Scientist: Here are the sequences, each numbered sequentially along its own chain. The target, the dynein gamma chain protein from Bacteria: MCTNGINTGQFEQMIDQIDDHIKLERRWAHTLAHNASDAGFETVGEKLHQVQALLDEVRATLDDAKDALEDDAQNASGVTVSLV
The starting antibody Fv, heavy chain then light chain: VH: DVQLQESGPSLVKPSQTLSLTCSVTGDPISVRSWSWIRKFPGNRLEYMGYVRTSGSTKYNPSLKSRISITRDTSKNQYYLDLNSVTTEDTATYYCANKRLTYWGQGTLVTVSA VL: DIVLTQSPATLSVTPGNSVSLSCRASQSIGDYLHWYQQKSHESPRLLIKYASLLHSGIPSRFRGRGRGTRFRLSINSVETEDFGMYFCQQTYQKPPTFGGGTKLEIK

In silico complex, binder last:
């Protein structure tokens, strides 16, 4: 049966688009943290590394959402869930 | 952008532990789930298992008692340990993300006396 | 485990012609079927996810179809870089399993 309200592949692609944007922001935060440290702005550099770490947590959560998407789509269709 | 590279011995003796390293660049390993796959002679592929962003693991039941997947986020590496190998474990081993959109180059491991 | 049977084992084709590769599942797997290409001395490359969704960067001459137990990968106007192995994979039931592969070779 087609699950027209939830297309797993398309939903996964949309989550990947969010992740791509967060990856770019993470790179920018990393570069700015180094620039701040090089300029002697030690506390600013430290806070920007904390931003970098928070963005990594966002990305890990997006990855978990993709895992949940596969399980949720199978459960909504009534399919059997197994290991791996 | 994301790149994976396997490293480790190419020859392992029966009954020993096969240990491989996957080095990842382009992403912190903490942001994705990562897997090991192997390809036997004769083109048979096997999904061995994976480690999640949380550090928890899932393994193919056929390997459950012999396989361990671990990681070191500070080195941006994750690892395969396969215990008690036999000649039937001879294969090309690949690291990849869980969803298999990024693959390493693959490394041939031969199990021979 | 779900068994995927790929046919034919080898398919010879002249570049410019079109081909179709088959993957049959031992039980219904919905559209949880993915296709990979592996050329000589390379790692596998994802082509198609969920039976019909073309992966980013894959040429549009690749098309996937199917649902349930029968799936096909079509390559319109085969190019010389398309020769190699093709594998299907299911993720409906754990563990994920792969088909035995189809070798696409020059005629």
């Amino acid at each position: 049966m087609c699950t027209n309200g939830i297309n797993t592949g398309q939903f996964e692609q949309m989550i990947d688009q969010i992740d791509d944007h967060i990856k770019l922001e993470r790179r920018w935060a990393h570069t700015l943290a180094h620039n701040a440290s090089d300029a002697g702005f030690e506390t600013v550099g430290e806070k920007l590394h904390q931003v970098q770490a928070l963005l990594d947590e966002v990305r890990a959560t997006l990855d978990d959402a993709k895992d949940a998407l596969e399980d949720d789509a199978q459960n909504a269709s009534g399919v059997t869930v197994s290991l791996v | 952008d994301v790149q994976l590279q396997e490293s480790g011995p190419s020859l392992v003796k029966p009954s020993q532990t096969l240990s491989l390293t996957c080095s990842v660049t382009g992403d912190p390993i903490s942001v994705r789930s990562w897997s090991w796959i192997r390809k036997f002679p004769g083109n048979r592929l096997e999904y061995m298992g994976y480690v999640r962003t949380s550090g928890s693991t899932k393994y193919n039941p056929s390997l459950k008692s012999r396989i361990s997947i671990t990681r070191d986020t500070s080195k941006n590496q994750y690892y395969l340990d396969l215990n008690s190998v036999t000649t039937e474990d001879t294969a090309t081993y690949y690291c990849a993300n869980k969803r298999l959109t990024y693959w390493g180059q693959g490394t041939l491991v031969t199990v021979s006396a | 485990d779900i068994v995927l049977t790929q046919s034919p084992a080898t398919l010879s084709v002249t570049p410019g012609n079109s081909v179709s590769l088959s993957c049959r599942a031992s039980q219904s797997i919905g559209d949880y079927l993915h296709w990979y290409q592996q050329k000589s001395h390379e790692s596998p490359r994802l082509l198609i996810k969920y039976a019909s969704l073309l992966h980013s960067g894959i040429p549009s001459r690749f098309r996937g179809r199917g649902r349930g137990t029968r799936f096909r990968l079509s390559i319109n106007s085969v190019e010389t870089e398309d020769f190699g192995m093709y594998f299907c994979q299911q993720t409906y039931q754990k563990p994920p399993t792969f088909g035995g592969g189809t070798k696409l070779e020059i005629k």
What does the site look like?

Colleague: Mostly helical, and rich in charge. The heavy chain faces target residues Lys23, Asp56, Arg59, Asp63, Lys66 and Asp67. The light chain covers Thr8, Gly9, Glu12 and Gln74, and reaches the tail near Val79. Every structure and every verdict here is computed: the verdicts reflect how good an interface is predicted to be, and no experiment stands behind them.

Scientist: The first variant has three changes: arginine in place of heavy-chain Ser30 in CDR-H1, alanine in place of heavy-chain Thr101 in CDR-H3, and phenylalanine in place of light-chain Tyr32 in CDR-L1. How does it compare with the starting design?

Colleague: The modelled interaction gets stronger, so this variant becomes the reference. Heavy-chain Ser30 only grazes the target's Ala60, whereas Arg30 forms a salt bridge with the target's Glu57. Light-chain Tyr32 packs against Gln74, and Phe32 covers both Ala73 and Gln74. Position 101 has no steady contact before or after. The new charge pair probably contributes, but the three changes aren't separated.

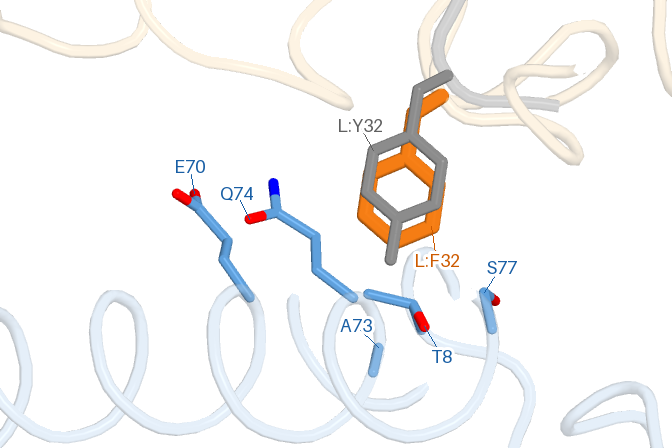
Light-chain Tyr32 (gray) replaced by phenylalanine (orange), with target residues Glu70, Ala73 and Gln74 among those in blue. Here and below, any dashes link polar atoms that lie close in one sampled model; the text counts only contacts that most of the models share.

Scientist: Now two light-chain changes on that reference: aspartate in place of Gly30 in CDR-L1, and serine in place of Thr91 in CDR-L3.

Colleague: Together they are expected to hurt badly, and the reference stays. Position 30 makes no steady contact either way. Thr91 holds the target's Gln74 through a backbone hydrogen bond; Ser91 loses that and hydrogen-bonds to Glu70 instead. The lost backbone bond may matter, though one exchanged hydrogen bond hardly explains so large a drop.

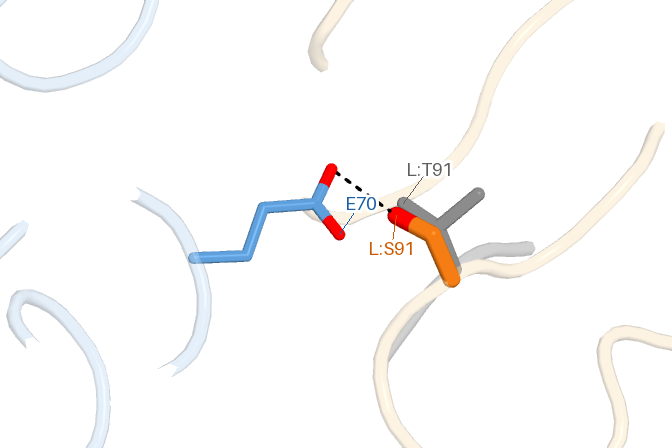
Light-chain Thr91 replaced by serine, with target residue Glu70.

Scientist: What if aspartate in place of light-chain Gly30 comes with valine in place of light-chain Tyr92, in CDR-L3?

Colleague: This pair is expected to help, and it becomes the new reference. Asp30 now packs against the target's Ser77 and Val79. Tyr92 has only loose contacts with Gln74, Ser77 and Val81, while Val92 settles against Val79. A small greasy side chain plausibly suits that valine better. Nearby, Phe32 also reaches Val79 and Thr91 gains a hydrogen bond to Glu70, although heavy-chain Ser33 loses one to Asp63.

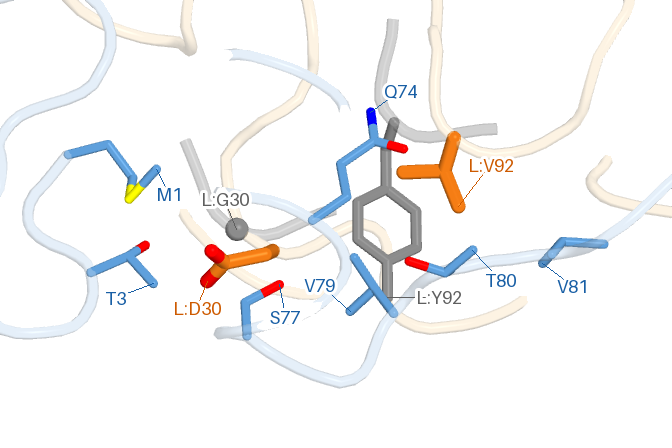
Light-chain Tyr92 replaced by valine and Gly30 by aspartate, with target residues Ser77 and Val79 among those drawn.

Scientist: The next variant puts serine in place of heavy-chain Pro28, in CDR-H1, and again serine in place of light-chain Thr91.

Colleague: The modelled interaction gets much weaker, and the reference is kept. In the reference, Pro28 lightly touches the target's Arg26, Asp56 and Arg59, while Thr91 bonds to Glu70 and, through its backbone, to Gln74. The variant has no reliable predicted placement, so its new contacts can't be read. Thr91 has more to lose on paper, but the pair doesn't prove it responsible.

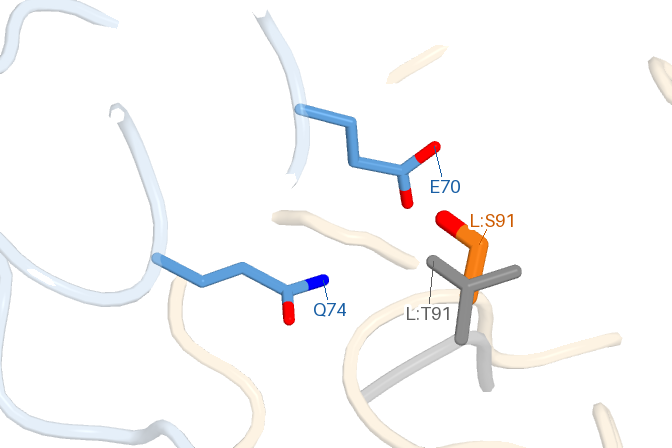
Light-chain Thr91 replaced by serine, laid onto the earlier design's pose, with target residues Glu70 and Gln74.

Scientist: Consider phenylalanine in place of heavy-chain Arg32 in CDR-H1, with glycine in place of light-chain Ser28 in CDR-L1.

Colleague: That is expected to hurt a great deal; the reference stands. Arg32 packs on the target's Asp63, despite sitting near the like-charged Arg59 and Lys66. Phe32 makes only slight contact with Asp19, Arg59 and Asp63. Phenylalanine brings no positive charge to those acids, a likely handicap. Heavy-chain Asp1 and Gly26 also let go of Lys23, and Lys98 stops packing on Asp67. Light-chain position 28 grazes Val79 either way.

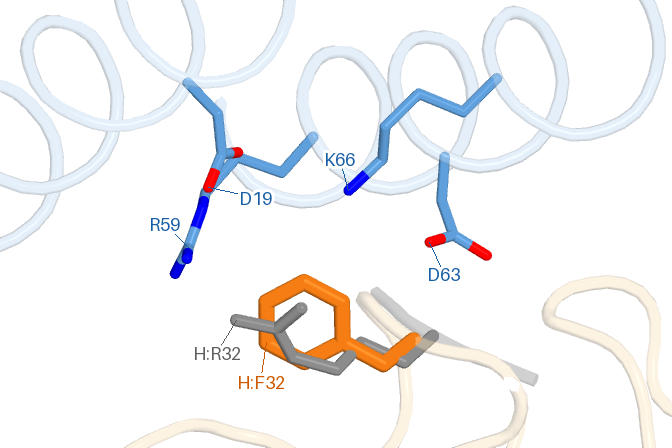
Heavy-chain Arg32 replaced by phenylalanine, with target residues Asp19, Arg59, Asp63 and Lys66.

Scientist: And valine in place of light-chain Ser28, alongside leucine in place of light-chain Gln93 in CDR-L3?

Colleague: Weaker in the model, though not as drastically, so nothing is carried forward. Gln93 packs against the target's Val81 and Leu83; Leu93 has no steady contact, and Val28 loses Ser28's light touch on Val79. Light-chain Phe32 also loses Glu70 and Val79. Heavy-chain Ser33 gains a hydrogen bond to Asp63 and Lys98 a salt bridge with Glu70, yet the balance is unfavorable. Why leucine fails to settle beside two greasy residues isn't clear from the contacts.

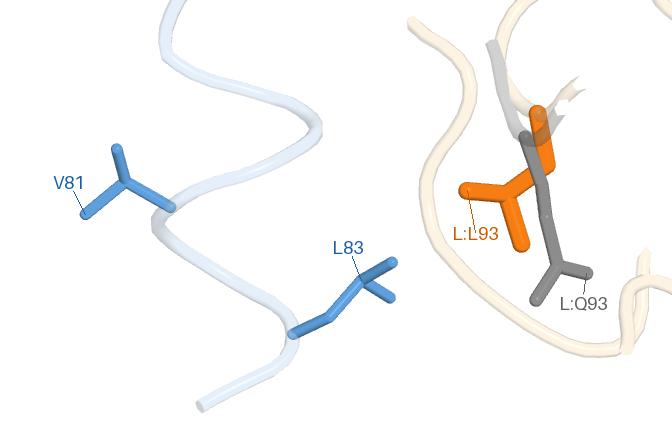
Light-chain Gln93 replaced by leucine, with target residues Val81 and Leu83.

Scientist: Two more in CDR-L1: valine in place of light-chain Ile29 and leucine in place of light-chain Phe32.

Colleague: A large predicted loss, and the reference remains. Phe32 packs on the target's Glu70, Ala73, Gln74 and Val79, but Leu32 has no steady contact. Ile29's slight touch on Val79 goes too. The whole pose shifts, and light-chain Thr91 loses its backbone bond to Gln74. Leucine lacks the flat aromatic ring, which may be what this patch needs.

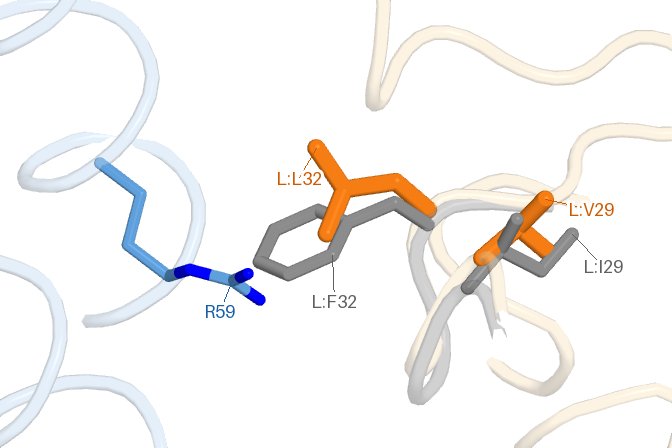
Light-chain Phe32 replaced by leucine and Ile29 by valine, the old binder laid onto the new pose, with target residue Arg59.

Scientist: Does glutamine in place of heavy-chain Arg32 fare differently, paired with valine in place of light-chain Ile29?

Colleague: No, this variant is also expected to hurt severely, and the reference is unchanged. Its predicted placement is too uncertain to read contacts from. What is at stake is Arg32's packing on the target's Asp63 and Ile29's light touch on Val79. Glutamine is polar but uncharged, so the loss of positive charge is again a fair suspicion, not a demonstrated cause.

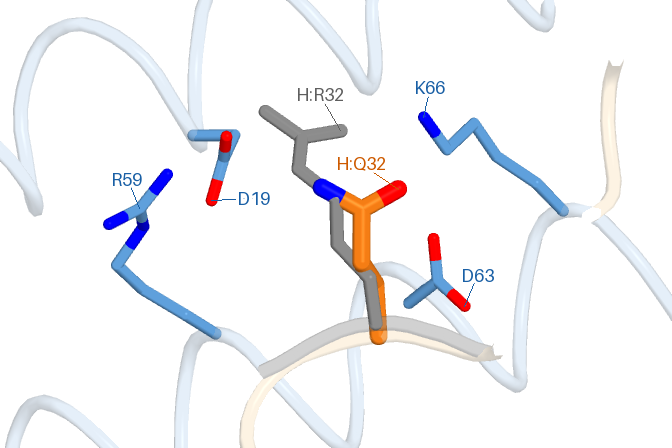
Heavy-chain Arg32 replaced by glutamine, laid onto the earlier design's pose, with target residues Asp19, Arg59, Asp63 and Lys66.

Scientist: Next, leucine in place of heavy-chain Arg30, and glutamate in place of light-chain Tyr50 in CDR-L2.

Colleague: The modelled interaction collapses to far weaker, so both residues stay as they are in the reference. Arg30 has its salt bridge with the target's Glu57. Tyr50 packs on Thr8 and Gly9 and hydrogen-bonds to Glu12. No trustworthy pose shows what replaces these. Glu50 would put a negative charge near the target's Glu12, probably an unwelcome match, while Leu30 can't form a salt bridge. The two effects can't be told apart.

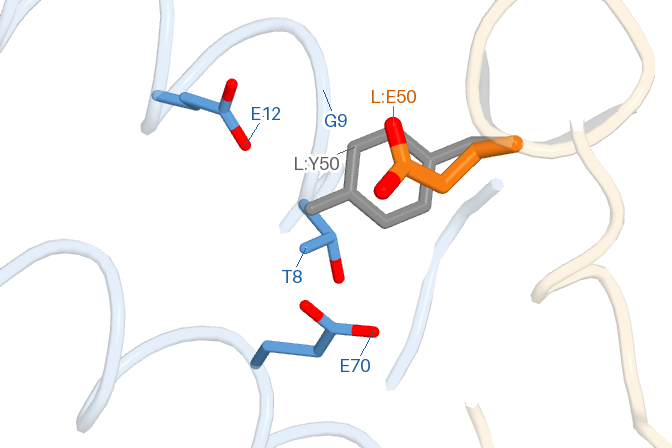
Light-chain Tyr50 replaced by glutamate, laid onto the earlier design's pose, with target residues Thr8, Gly9, Glu12 and Glu70.

Scientist: Try three at once: asparagine in place of heavy-chain Asp27 in CDR-H1, lysine in place of heavy-chain Arg30, and isoleucine in place of light-chain Thr91.

Colleague: Much worse by prediction; the reference holds. Asp27 forms salt bridges with the target's Lys23 and Arg59, Arg30 pairs with Glu57, and Thr91 bonds to Glu70 and Gln74. The variant's pose is again unreliable. Asparagine gives up Asp27's charge and isoleucine gives up Thr91's hydroxyl, both plausible costs. Lysine keeps its positive charge, so its share is especially hard to judge.

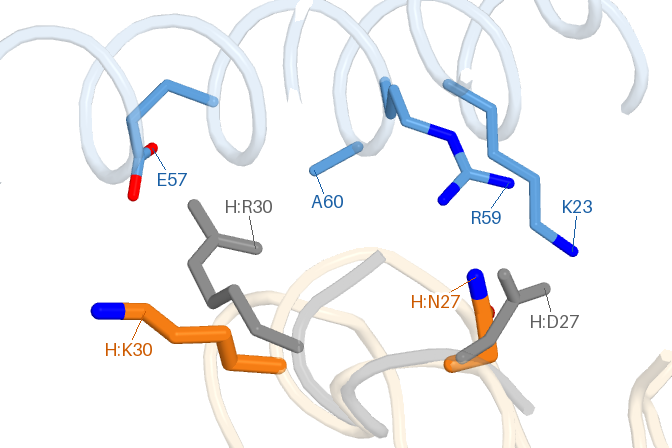
Heavy-chain Arg30 replaced by lysine and Asp27 by asparagine, laid onto the earlier design's pose, with target residues Lys23, Glu57, Arg59 and Ala60.

Scientist: Another triple: leucine in place of heavy-chain Lys98 in CDR-H3, tryptophan in place of light-chain Asp31 in CDR-L1, and lysine in place of light-chain Thr91.

Colleague: Expected to hurt strongly, so none is kept. Lys98 packs on and forms a salt bridge with the target's Asp67; uncharged Leu98 has no steady contact, a likely part of the cost. Asp31 swaps a hydrogen bond to Met1's backbone for Trp31's packing on Met1. Lys91 gains a salt bridge with Glu70 but loses the backbone bond to Gln74. Heavy-chain Arg32 even gains a salt bridge with Asp63, so new contacts alone don't rescue the variant.

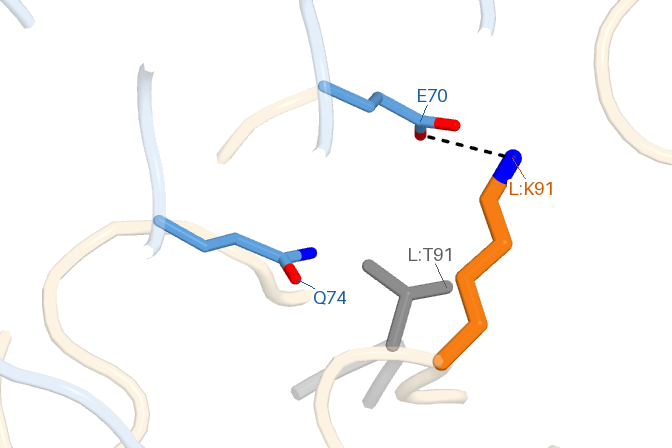
Light-chain Thr91 replaced by lysine, with target residues Glu70 and Gln74.

Scientist: What about serine in place of heavy-chain Asp27, with threonine in place of light-chain Asp30?

Colleague: The modelled interaction again gets far weaker, and the reference survives. Ser27 has neither of Asp27's salt bridges, to the target's Lys23 and Arg59, and Thr30 loses Asp30's packing on Ser77 and Val79. Heavy-chain Gly26 drops its backbone bond to Lys23, while light-chain Phe32 and Val92 come off Val79. New bonds from heavy-chain Ser33 to Asp67 and light-chain Tyr50 to Glu70, plus a salt bridge from light-chain Lys94 to Asp71, don't compensate. Losing the negative charge at 27 is a reasonable partial explanation.

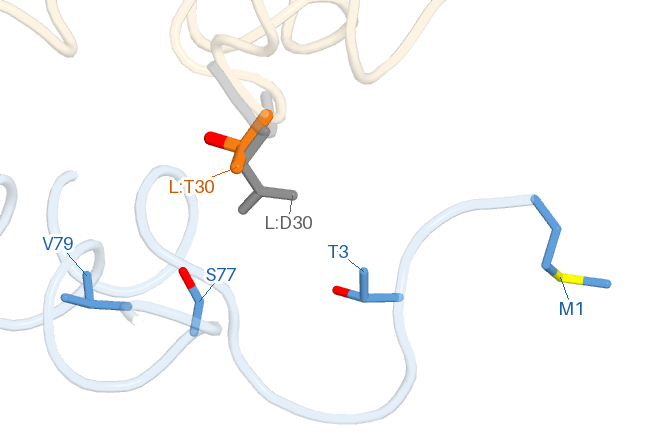
Light-chain Asp30 replaced by threonine, with target residues Met1, Thr3, Ser77 and Val79.

Scientist: Now glutamate in place of light-chain Asp31, and threonine in place of light-chain Leu53 in CDR-L2.

Colleague: These are expected to help, and both go into a new reference. Glu31 hydrogen-bonds to the target's Thr8 where Asp31 held Met1's backbone. Thr53 still packs on Gly9 but leaves Gln13. Across the interface, heavy-chain Arg99 gains salt bridges with Glu12 and Glu70 while losing one with Asp63, and heavy-chain Thr53 packs on Asp64. Arg99's extra acidic partners may account for some of the gain.

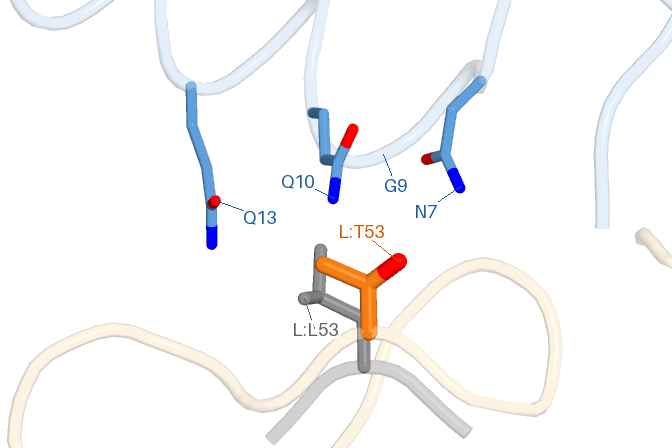
Light-chain Leu53 replaced by threonine, with target residues Asn7, Gly9, Gln10 and Gln13.

Scientist: On that reference, take leucine in place of heavy-chain Gly26 and tyrosine in place of heavy-chain Pro28, both in CDR-H1, plus valine in place of light-chain Phe32.

Colleague: A severe predicted setback; the reference stays. Leu26 keeps the backbone bond to the target's Lys23, and Tyr28 packs on and hydrogen-bonds to Arg26. But Val32 reaches only Ala73, giving up Glu70, Gln74 and Val79, perhaps because it is smaller and not aromatic. Heavy-chain Asp1 also loses its salt bridge with Lys23, and Arg32 its own with Asp19.

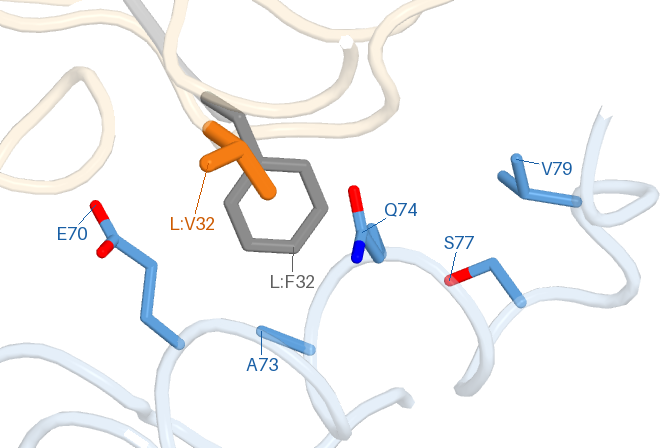
Light-chain Phe32 replaced by valine, with target residues Glu70, Ala73, Gln74, Ser77 and Val79.

Scientist: And asparagine in place of light-chain Val92, with tyrosine in place of light-chain Lys94, both in CDR-L3?

Colleague: Much weaker in the model, so neither is adopted. Val92 packs on the target's Val79, while Asn92 merely brushes Val79 and Gln74; a polar group is probably a poor match for that greasy neighbor. Lys94 has little contact to lose, and Tyr94 finds none that lasts. Heavy-chain Arg99 returns to Asp63 but loses Glu12 and Glu70.

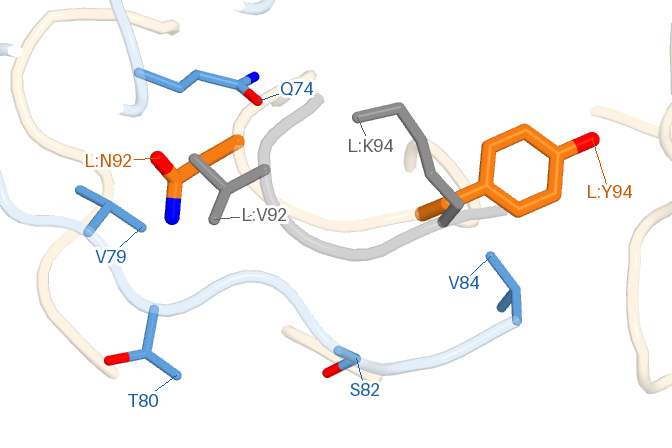
Light-chain Val92 replaced by asparagine and Lys94 by tyrosine, with target residues Gln74, Val79, Thr80, Ser82 and Val84.

Scientist: So which design ends up best?

Colleague: The one with light-chain Glu31 and Thr53, which also carries heavy-chain Arg30 and Ala101 and light-chain Asp30, Phe32 and Val92. It is predicted to be far better than the start, with a confident modelled interface. Its heavy and light chains: VH: DVQLQESGPSLVKPSQTLSLTCSVTGDPIRVRSWSWIRKFPGNRLEYMGYVRTSGSTKYNPSLKSRISITRDTSKNQYYLDLNSVTTEDTATYYCANKRLAYWGQGTLVTVSA VL: DIVLTQSPATLSVTPGNSVSLSCRASQSIDEFLHWYQQKSHESPRLLIKYASTLHSGIPSRFRGRGRGTRFRLSINSVETEDFGMYFCQQTVQKPPTFGGGTKLEIK

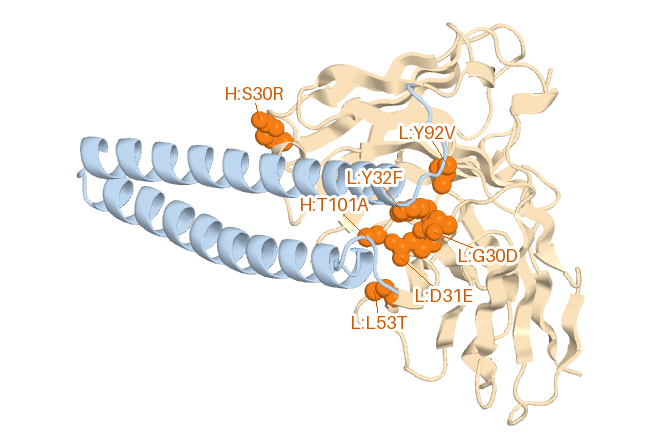
The whole final complex, target in pale blue and binder in pale orange, with the side chains that differ from the start as orange spheres.

Scientist: What does this target want from a binder?

Colleague: The predictions favor matching its charges. On the heavy chain, that means a negative side chain at 27 for Lys23 and Arg59, and positive ones at 30 for Glu57, at 32 for Asp19 and Asp63, at 98 for Asp67, and at 99 for Glu12, Asp67 and Glu70. Neutral replacements at 27, 30, 32 and 98 all sit in much weaker variants. Lysine at 30 does too, so arginine is the safer choice there.

On the light chain, they favor an aromatic residue at 32, ideally phenylalanine, over Ala73 and Gln74; a small greasy one at 92 against Val79; and tyrosine at 50 near Thr8, Gly9 and Glu12. Threonine at 91 looks worth keeping: serine, isoleucine and lysine all appear in losing variants. Aspartate at 30 and glutamate at 31 come with gains, though aspartate at 30 also appears in one failure.

Avoid removing charge from the heavy-chain contacts, shrinking Phe32, or placing a polar group against Val79. Keep some doubt, though: every variant combines changes, so no single position is proven decisive, even in the model.